Editing a minibinder against a PhnB-like protein

The target is a PhnB-like domain-containing protein from Bacilli, possibly just one domain of it, and the binder is a helical minibinder of 93 residues. Every structure here is predicted, and every verdict on binding is computed from those structures rather than measured.

Target sequence: MVLNVYLTFRTQSRDAITFYEEVFGGTCTDLMTYGEVHPENEPIDDEVKDLVMNASLLIDGVKVMFSDIPKSMPLTFGDNITLVIDTADEMQLTKQFNQLSEGGTVIMPLTKTFWSEKYGQVTDRFGIGWQFNLS

Starting design: SLELQRYLAGQEDPLAAAAEVVAALASAASSASTIDELETTRRGLVSIGLALIYVFADDDRSEEEKREQLRLSRAAKFLFGDVSERLREKRRQ

Backbone model:
């Protein structure tokens, strides 16, 4: 029995995967779009063909899955769920926090708290919330 | 997938018909064991995924209908990922 993460975007799953590969490492080898699996003899709109139907990336041993949904389906980005990076590697933590902050919104910069020498919060450019904790 | 789109559009309740298609594909995925069965199931999942985009594109649908559309789309995409992984594993053998 395992717990996995499934992230949903409007159109940005491929770009998000590329970004997370850069920040966390790993390589996505299973990305499939509707255009890639669509029958060649049937029309498909440019907007639809690039939507990610399914993909996954291993981030620190956790399987993170990705897909895109069209505008006709509901999608709301909130702040009630965040992904937590918990590490003893101060240099890696700082580098990853700074990379995730590019184009995003820093909610709390990396600072000392009563439980950690470095803790921070960021919403990345794709709307995913993260916490970083030096353990 | 054009045939499935026309079929669903002609139903009295296209969303209920789409739900039945997804349920049948889930059953097929569960029982599939050969490359041919997995490939057939995978093609069906692509077809229903596309149909869920094109048949239900109208913005004036109720929130309940939009949530049901999303539920079916997520199920189809999850099954697609599972079937695709199983195909890759069998092809390595």

The starting design rests on the target mainly through its third and fourth helices. On helix 3, Val46, Leu50, Ile53 and Tyr54 cover a patch around target Tyr34, Val37 and Val48. On helix 4, Lys66, Gln69, Leu70 and Ser73 follow the target loop bearing Met73 and Pro74, while Lys77, Phe78 and Phe80 meet the target's strands and its Met53 loop. At the amino terminus, Ser1 and Leu2 hydrogen-bond to target Glu42.

Each step edits the working design, the best so far, and is compared with it. Edits carry forward only when the step is favorable. Residues belong to the binder unless marked as the target's.

1. Changing leucine 50 to phenylalanine, arginine 74 to glutamine and lysine 77 to glutamine is computed to be favorable. Phe50 keeps leucine's contact with target Tyr34 and extends to target His38, Pro39 and Ile44. Gln74 hydrogen-bonds to target Thr8, which arginine only grazes. Gln77 retains the bonds to target Asn54, Ser67 and the Asp68 backbone and adds one to target Tyr34, plausibly because an amide both donates and accepts. Any of these may contribute, and all three edits enter the working design.

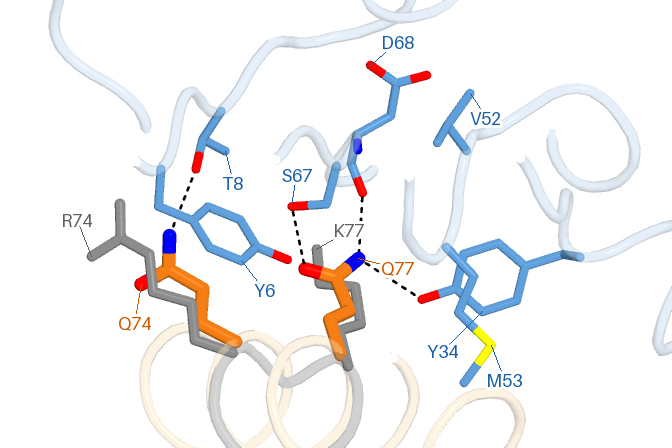
Lysine 77 to glutamine and arginine 74 to glutamine, with old side chains gray, new ones orange and target residues, including Thr8, Tyr34 and Ser67, blue. Throughout, dashed lines are the polar contacts of just the one model drawn; the text goes by what most predictions agree on, which may be fewer bonds.

2. Phenylalanine 50 to tryptophan, glutamine 77 to lysine and glutamate 85 to arginine are together computed to be strongly unfavorable. Trp50 trades target Pro39 for Val48, and Lys77 lacks glutamine's bond to target Ser67 and its packing against target Met53. On helix 4, Arg85 gives up a salt bridge to target Lys63, a natural partner for an acid.

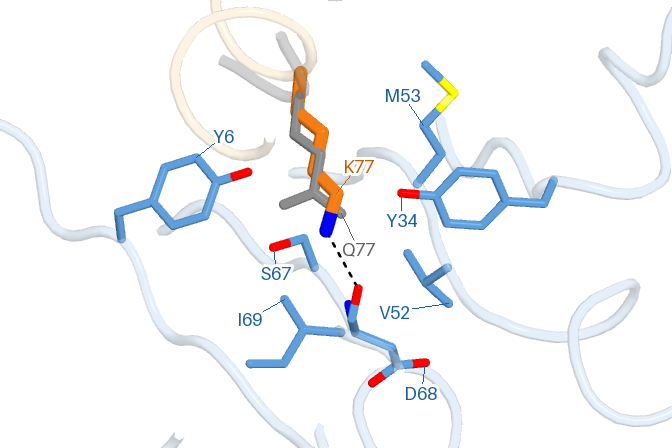
Glutamine 77 to lysine, beside target Tyr34, Met53 and Ser67.

3. With serine 1 to arginine and glutamine 77 to leucine, the computed result is strongly unfavorable. Arg1 loses the hydrogen bonds to target Glu42. Leu77 still lies against target Met53, but its hydrocarbon side chain cannot replace glutamine's bonds, and Gln74 also lets go of target Thr8. Lost polar contacts at either end could explain the drop.

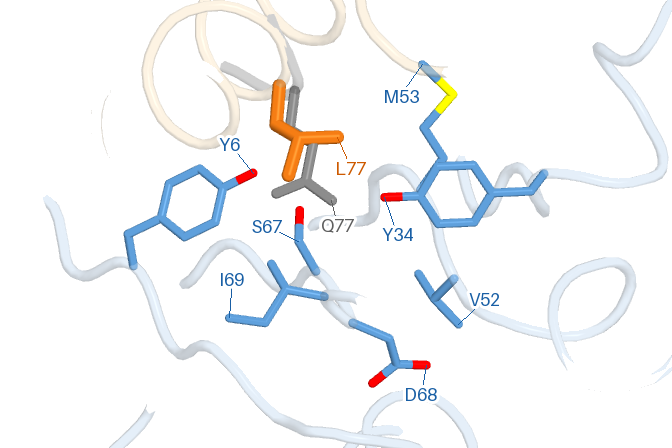
Glutamine 77 to leucine, near target Met53, Ser67 and Asp68.

4. This step takes phenylalanine 50 to valine, glutamine 69 to methionine and phenylalanine 80 to leucine, and is computed to be strongly unfavorable. Val50 falls short of target Pro39 and Ile44, and Leu80 of target Val37 and Asn54. Met69 touches target Met73 just as glutamine does, so the likelier cost is the surface left uncovered by removing two rings.

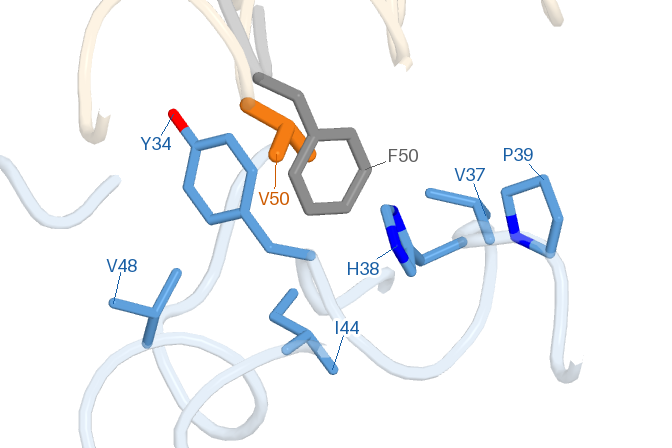
Phenylalanine 50 to valine, with target Tyr34, His38, Pro39 and Ile44.

5. Editing lysine 66 to tyrosine, glutamine 77 to methionine and arginine 88 to glycine is computed to be unfavorable. Tyr66 stays on target Pro74. Met77 fits against target Tyr34, Met53 and Ser67 without glutamine's side-chain hydrogen bonds, suggesting that filling this site is not enough. Gly88 removes only a glancing contact with target Asp30, though glycine may also loosen the helix.

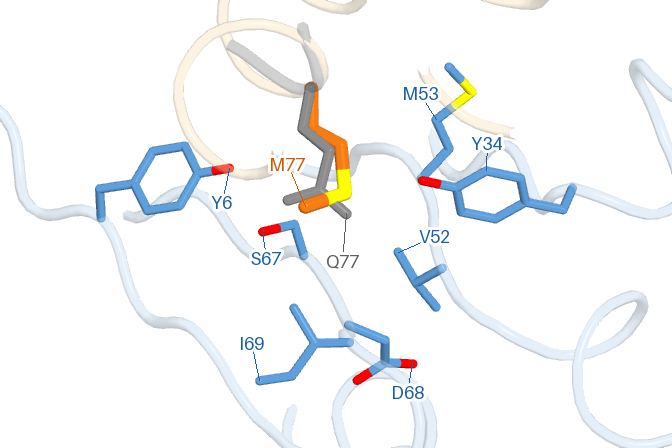
Glutamine 77 to methionine, among target Tyr34, Met53 and Ser67.

6. The pairing of lysine 66 to phenylalanine with leucine 70 to tyrosine is computed to be unfavorable. Phe66 shifts from target Pro74 to Ser72, while Tyr70 keeps target Ile69 and Met73 but also leaves the proline. The added bulk appears to buy no better fit along this loop.

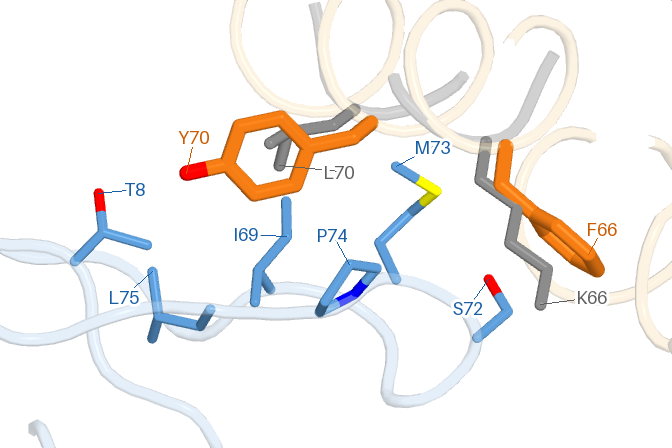
Leucine 70 to tyrosine and lysine 66 to phenylalanine, along target Ile69, Ser72, Met73 and Pro74.

7. Arginine 67 to methionine, glutamine 77 to tryptophan and phenylalanine 78 to methionine are computed to be strongly unfavorable as a set. Met67 settles onto target Pro74, but Trp77 forfeits glutamine's hydrogen bonds and Met78 loses target Met65. Ile53, Gln74 and Phe80 shed contacts too, as might happen if the large indole wedged the surfaces apart.

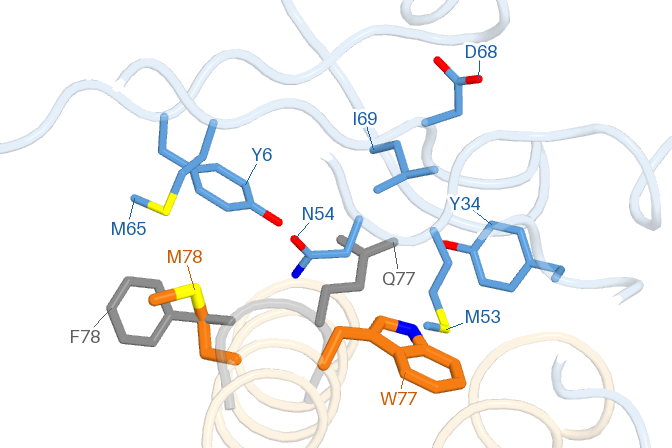
Glutamine 77 to tryptophan and phenylalanine 78 to methionine, facing target Tyr6, Tyr34, Met53 and Met65.

8. For leucine 2 to methionine, valine 46 to arginine and tyrosine 54 to histidine, the computed outcome is strongly unfavorable. Met2 holds target Glu42 but loses target Pro43. Arg46 still meets target Val37, bringing a charge to a nonpolar neighbor. His54 loses both the packing and the hydrogen bond at target Asp45, perhaps because it is shorter than tyrosine.

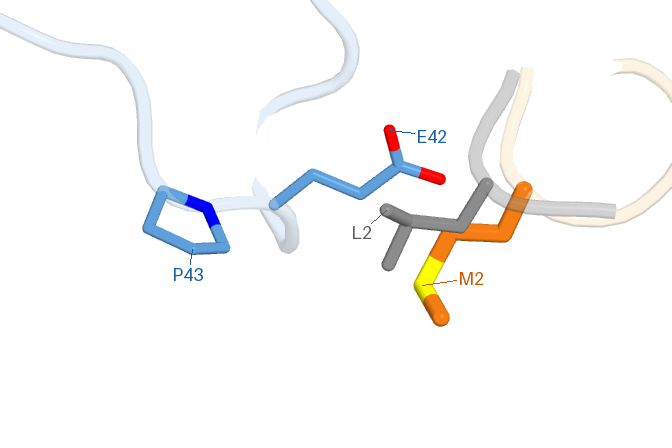
Leucine 2 to methionine, next to target Glu42 and Pro43.

9. Taking leucine 2 to tyrosine, phenylalanine 50 to tyrosine and lysine 66 to leucine is computed to be strongly unfavorable. Tyr2 releases target Glu42, while Leu66 remains on target Pro74. Tyr50 gains target Val48 but leaves target Tyr34 and Pro39, so even an added hydroxyl may displace this ring.

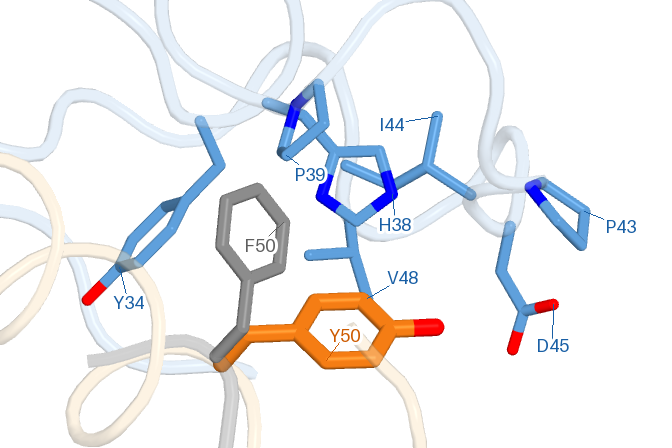
Phenylalanine 50 to tyrosine, with target Tyr34, His38, Ile44 and Val48.

10. Glycine 49 to asparagine, combined with glutamate 68 to valine, is computed to be favorable. Glycine scarcely reaches target Tyr34, whereas Asn49 extends from helix 3 to pack against target Tyr34 and Met53. Position 68 has no stable target contact before or after, so filling a gap at 49 is the likelier, though unisolated, cause. Leu70 slips off target Pro74. Both edits carry forward.

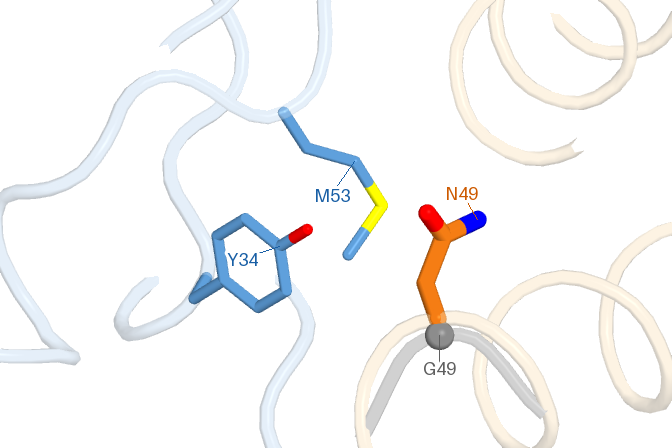
Glycine 49 to asparagine, beside target Tyr34 and Met53.

11. A step with asparagine 49 to methionine and phenylalanine 78 to alanine is computed to be strongly unfavorable. Met49 has the same partners as asparagine. Ala78 keeps target Tyr6 but loses target Met65, probably leaving a hollow where the ring covers the target's strands.

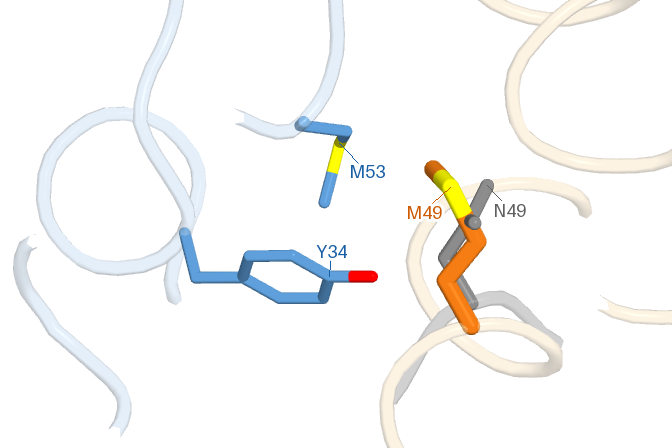
Asparagine 49 to methionine, beside target Tyr34 and Met53.

12. Together, isoleucine 53 to methionine, glutamate 63 to tyrosine and phenylalanine 78 to methionine are computed to be unfavorable. The binder's new Met53 adds target Leu51, and Tyr63 rests on target Pro74. However, Met78 again misses target Met65, and Asn49 parts from target Tyr34. New contacts at the edges may not repay such losses.

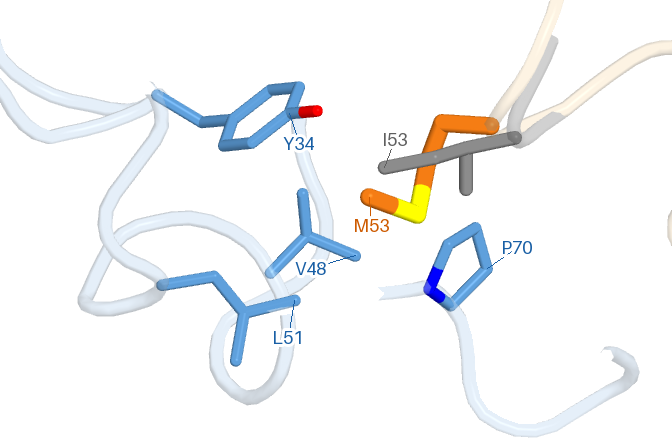
Isoleucine 53 to methionine, among target Tyr34, Val48, Leu51 and Pro70.

13. Changing tyrosine 7 to phenylalanine, arginine 42 to tryptophan and arginine 67 to glutamine is computed to be favorable. On helix 3, Trp42 packs against target Val37, which arginine only brushes, and an aromatic face plausibly suits that nonpolar side chain. Positions 7 and 67 still make little or no target contact, so the contacts do not explain any part they play. All three edits join the working design.

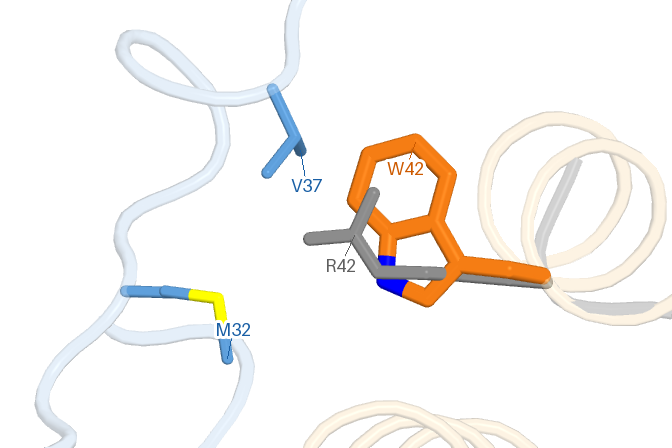
Arginine 42 to tryptophan, near target Met32 and Val37.

14. With leucine 2 to tyrosine, glutamine 67 to tyrosine and glycine 81 to lysine, the step is computed to be strongly unfavorable. Tyr2 loses the backbone bond to target Glu42, while Tyr67 gains packing on target Pro74. Lys81, on helix 4, forms a salt bridge with target Asp30 but approaches the like charge of target Lys63. It also presses on target Asn54 and Met65, and such crowding may be why Gln77 loses its backbone bond to that asparagine.

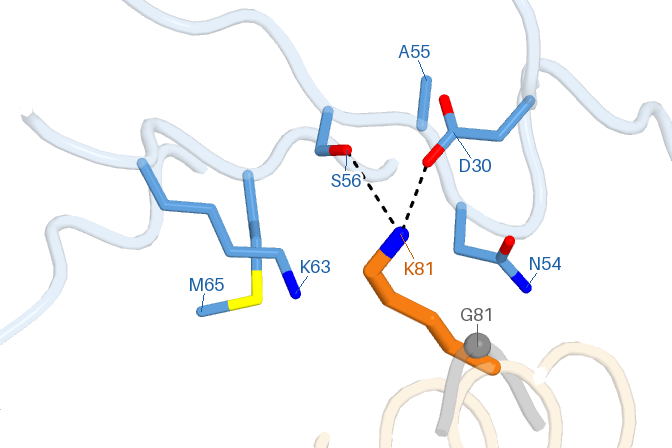
Glycine 81 to lysine, with target Asp30, Asn54, Lys63 and Met65.

15. Serine 1 to isoleucine, valine 46 to methionine and glutamine 77 to leucine are jointly computed to be strongly unfavorable. Ile1 moves to target Pro39, and the amino terminus loses its hydrogen bonds to target Glu42. Met46 finds nothing beyond target Val37. Leu77 keeps the backbone bond to target Asn54 but, as in step 3, offers no polar side chain.

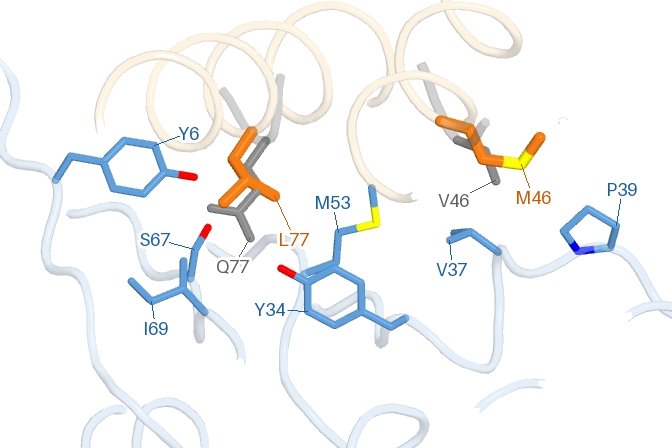
Glutamine 77 to leucine and valine 46 to methionine, with target Tyr34, Val37, Met53 and Ser67.

16. The computed effect of phenylalanine 50 to alanine, phenylalanine 80 to histidine and glutamate 85 to glycine is unfavorable. Ala50 only skims target Tyr34. His80 hydrogen-bonds to target Asn54 but abandons the nonpolar target Met32 and Val37, and Gly85 removes the salt bridge to target Lys63. Each loss could contribute.

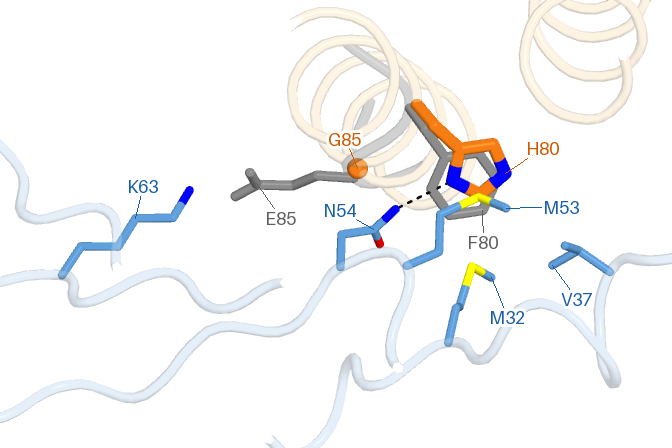
Phenylalanine 80 to histidine and glutamate 85 to glycine, facing target Met32, Val37, Asn54 and Lys63.

17. Editing glutamine 67 to tyrosine and phenylalanine 80 to alanine is computed to be unfavorable. Ala80 retains target Met53 but loses target Met32, Val37 and Asn54. Tyr67 meets target Pro74 and Asn49 gains a hydrogen bond to target Tyr34, yet these apparently cannot offset the missing ring.

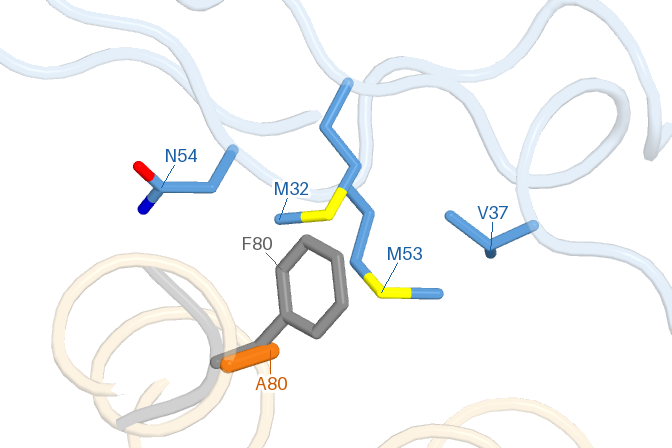
Phenylalanine 80 to alanine, among target Met32, Val37, Met53 and Asn54.

18. Leucine 2 to glutamate, glutamine 67 to methionine and glutamine 74 to arginine make a step that is computed to be unfavorable. Glu2 keeps its backbone bond to target Glu42 but places two negative charges close together. Arg74 gives up the bond to target Thr8. Repulsion and lost bonding probably outweigh the packing of Met67 on target Pro74.

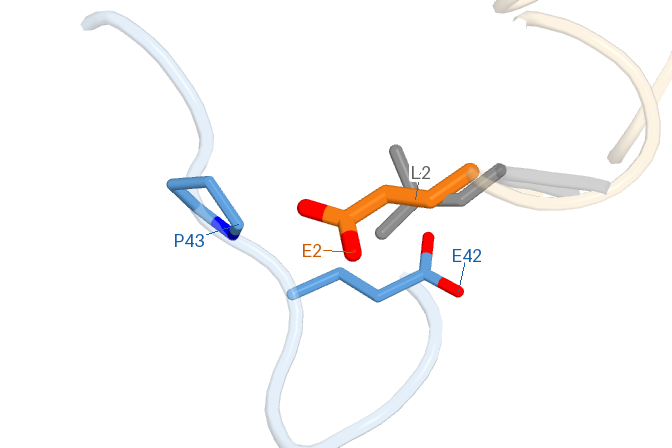
Leucine 2 to glutamate, next to target Glu42 and Pro43.

19. Taking phenylalanine 50 to tryptophan, leucine 52 to valine and glutamine 74 to serine is computed to be strongly unfavorable. Trp50 reaches target Val48, but Ile53 loses that same partner and Asn49 loses target Tyr34, suggesting that the larger ring displaces its neighbors. Val52 drops a faint contact with target Met73, and Ser74 seems too short to bond to target Thr8.

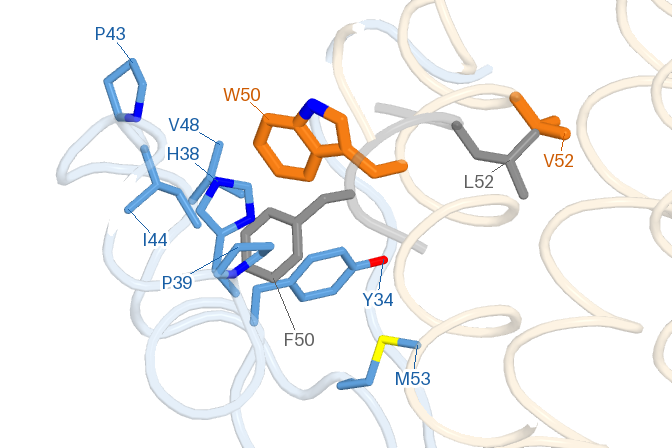
Phenylalanine 50 to tryptophan and leucine 52 to valine, with target Tyr34, His38, Ile44 and Val48.

The best design overall is the working design from step 13, computed to be far more favorable than the start. It carries Phe50, Gln74 and Gln77 from step 1, Asn49 and Val68 from step 10, and Phe7, Trp42 and Gln67 from step 13.

Final design: SLELQRFLAGQEDPLAAAAEVVAALASAASSASTIDELETTWRGLVSINFALIYVFADDDRSEEEKQVQLRLSQAAQFLFGDVSERLREKRRQ

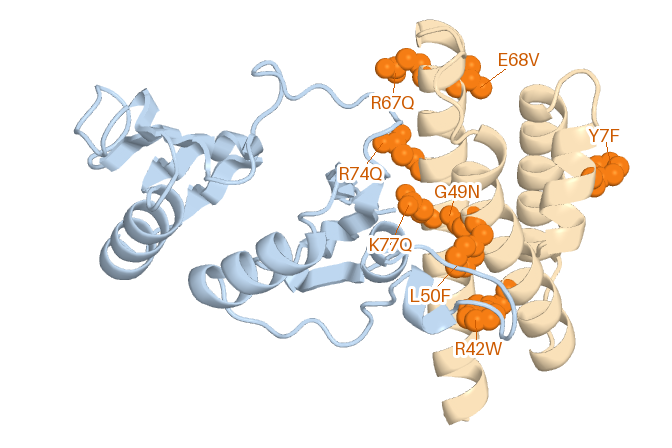
The final complex, with the target pale blue, the binder pale orange and side chains that differ from the start as orange spheres.

Because every step combines edits, the target's preferences at single positions remain inferences. The predictions favor a polar center flanked by aromatic packing. At that center, glutamine at 77 links target Tyr34, Asn54, Ser67 and Asp68, a set no other residue tried there matches, while glutamine at 74 reaches target Thr8.

Around it, they favor phenylalanine at 50 against target Tyr34, His38 and Ile44, at 78 against target Tyr6 and Met65, and at 80 against target Met32, Val37 and Met53. Asn49, Ile53 and Trp42 extend the packing around target Tyr34 and Val37. At the rim, the favored contacts are polar: Ser1 and the Leu2 backbone with target Glu42, Tyr54 with target Asp45, and Glu85 with target Lys63.

The predictions argue against hydrophobic residues at 77, smaller side chains at 50, 78 or 80, and tyrosine or tryptophan at 50. They also disfavor designs that put like charges beside target Glu42 or Lys63, or that gain packing on target Pro74 while giving up the central hydrogen bonds or rings.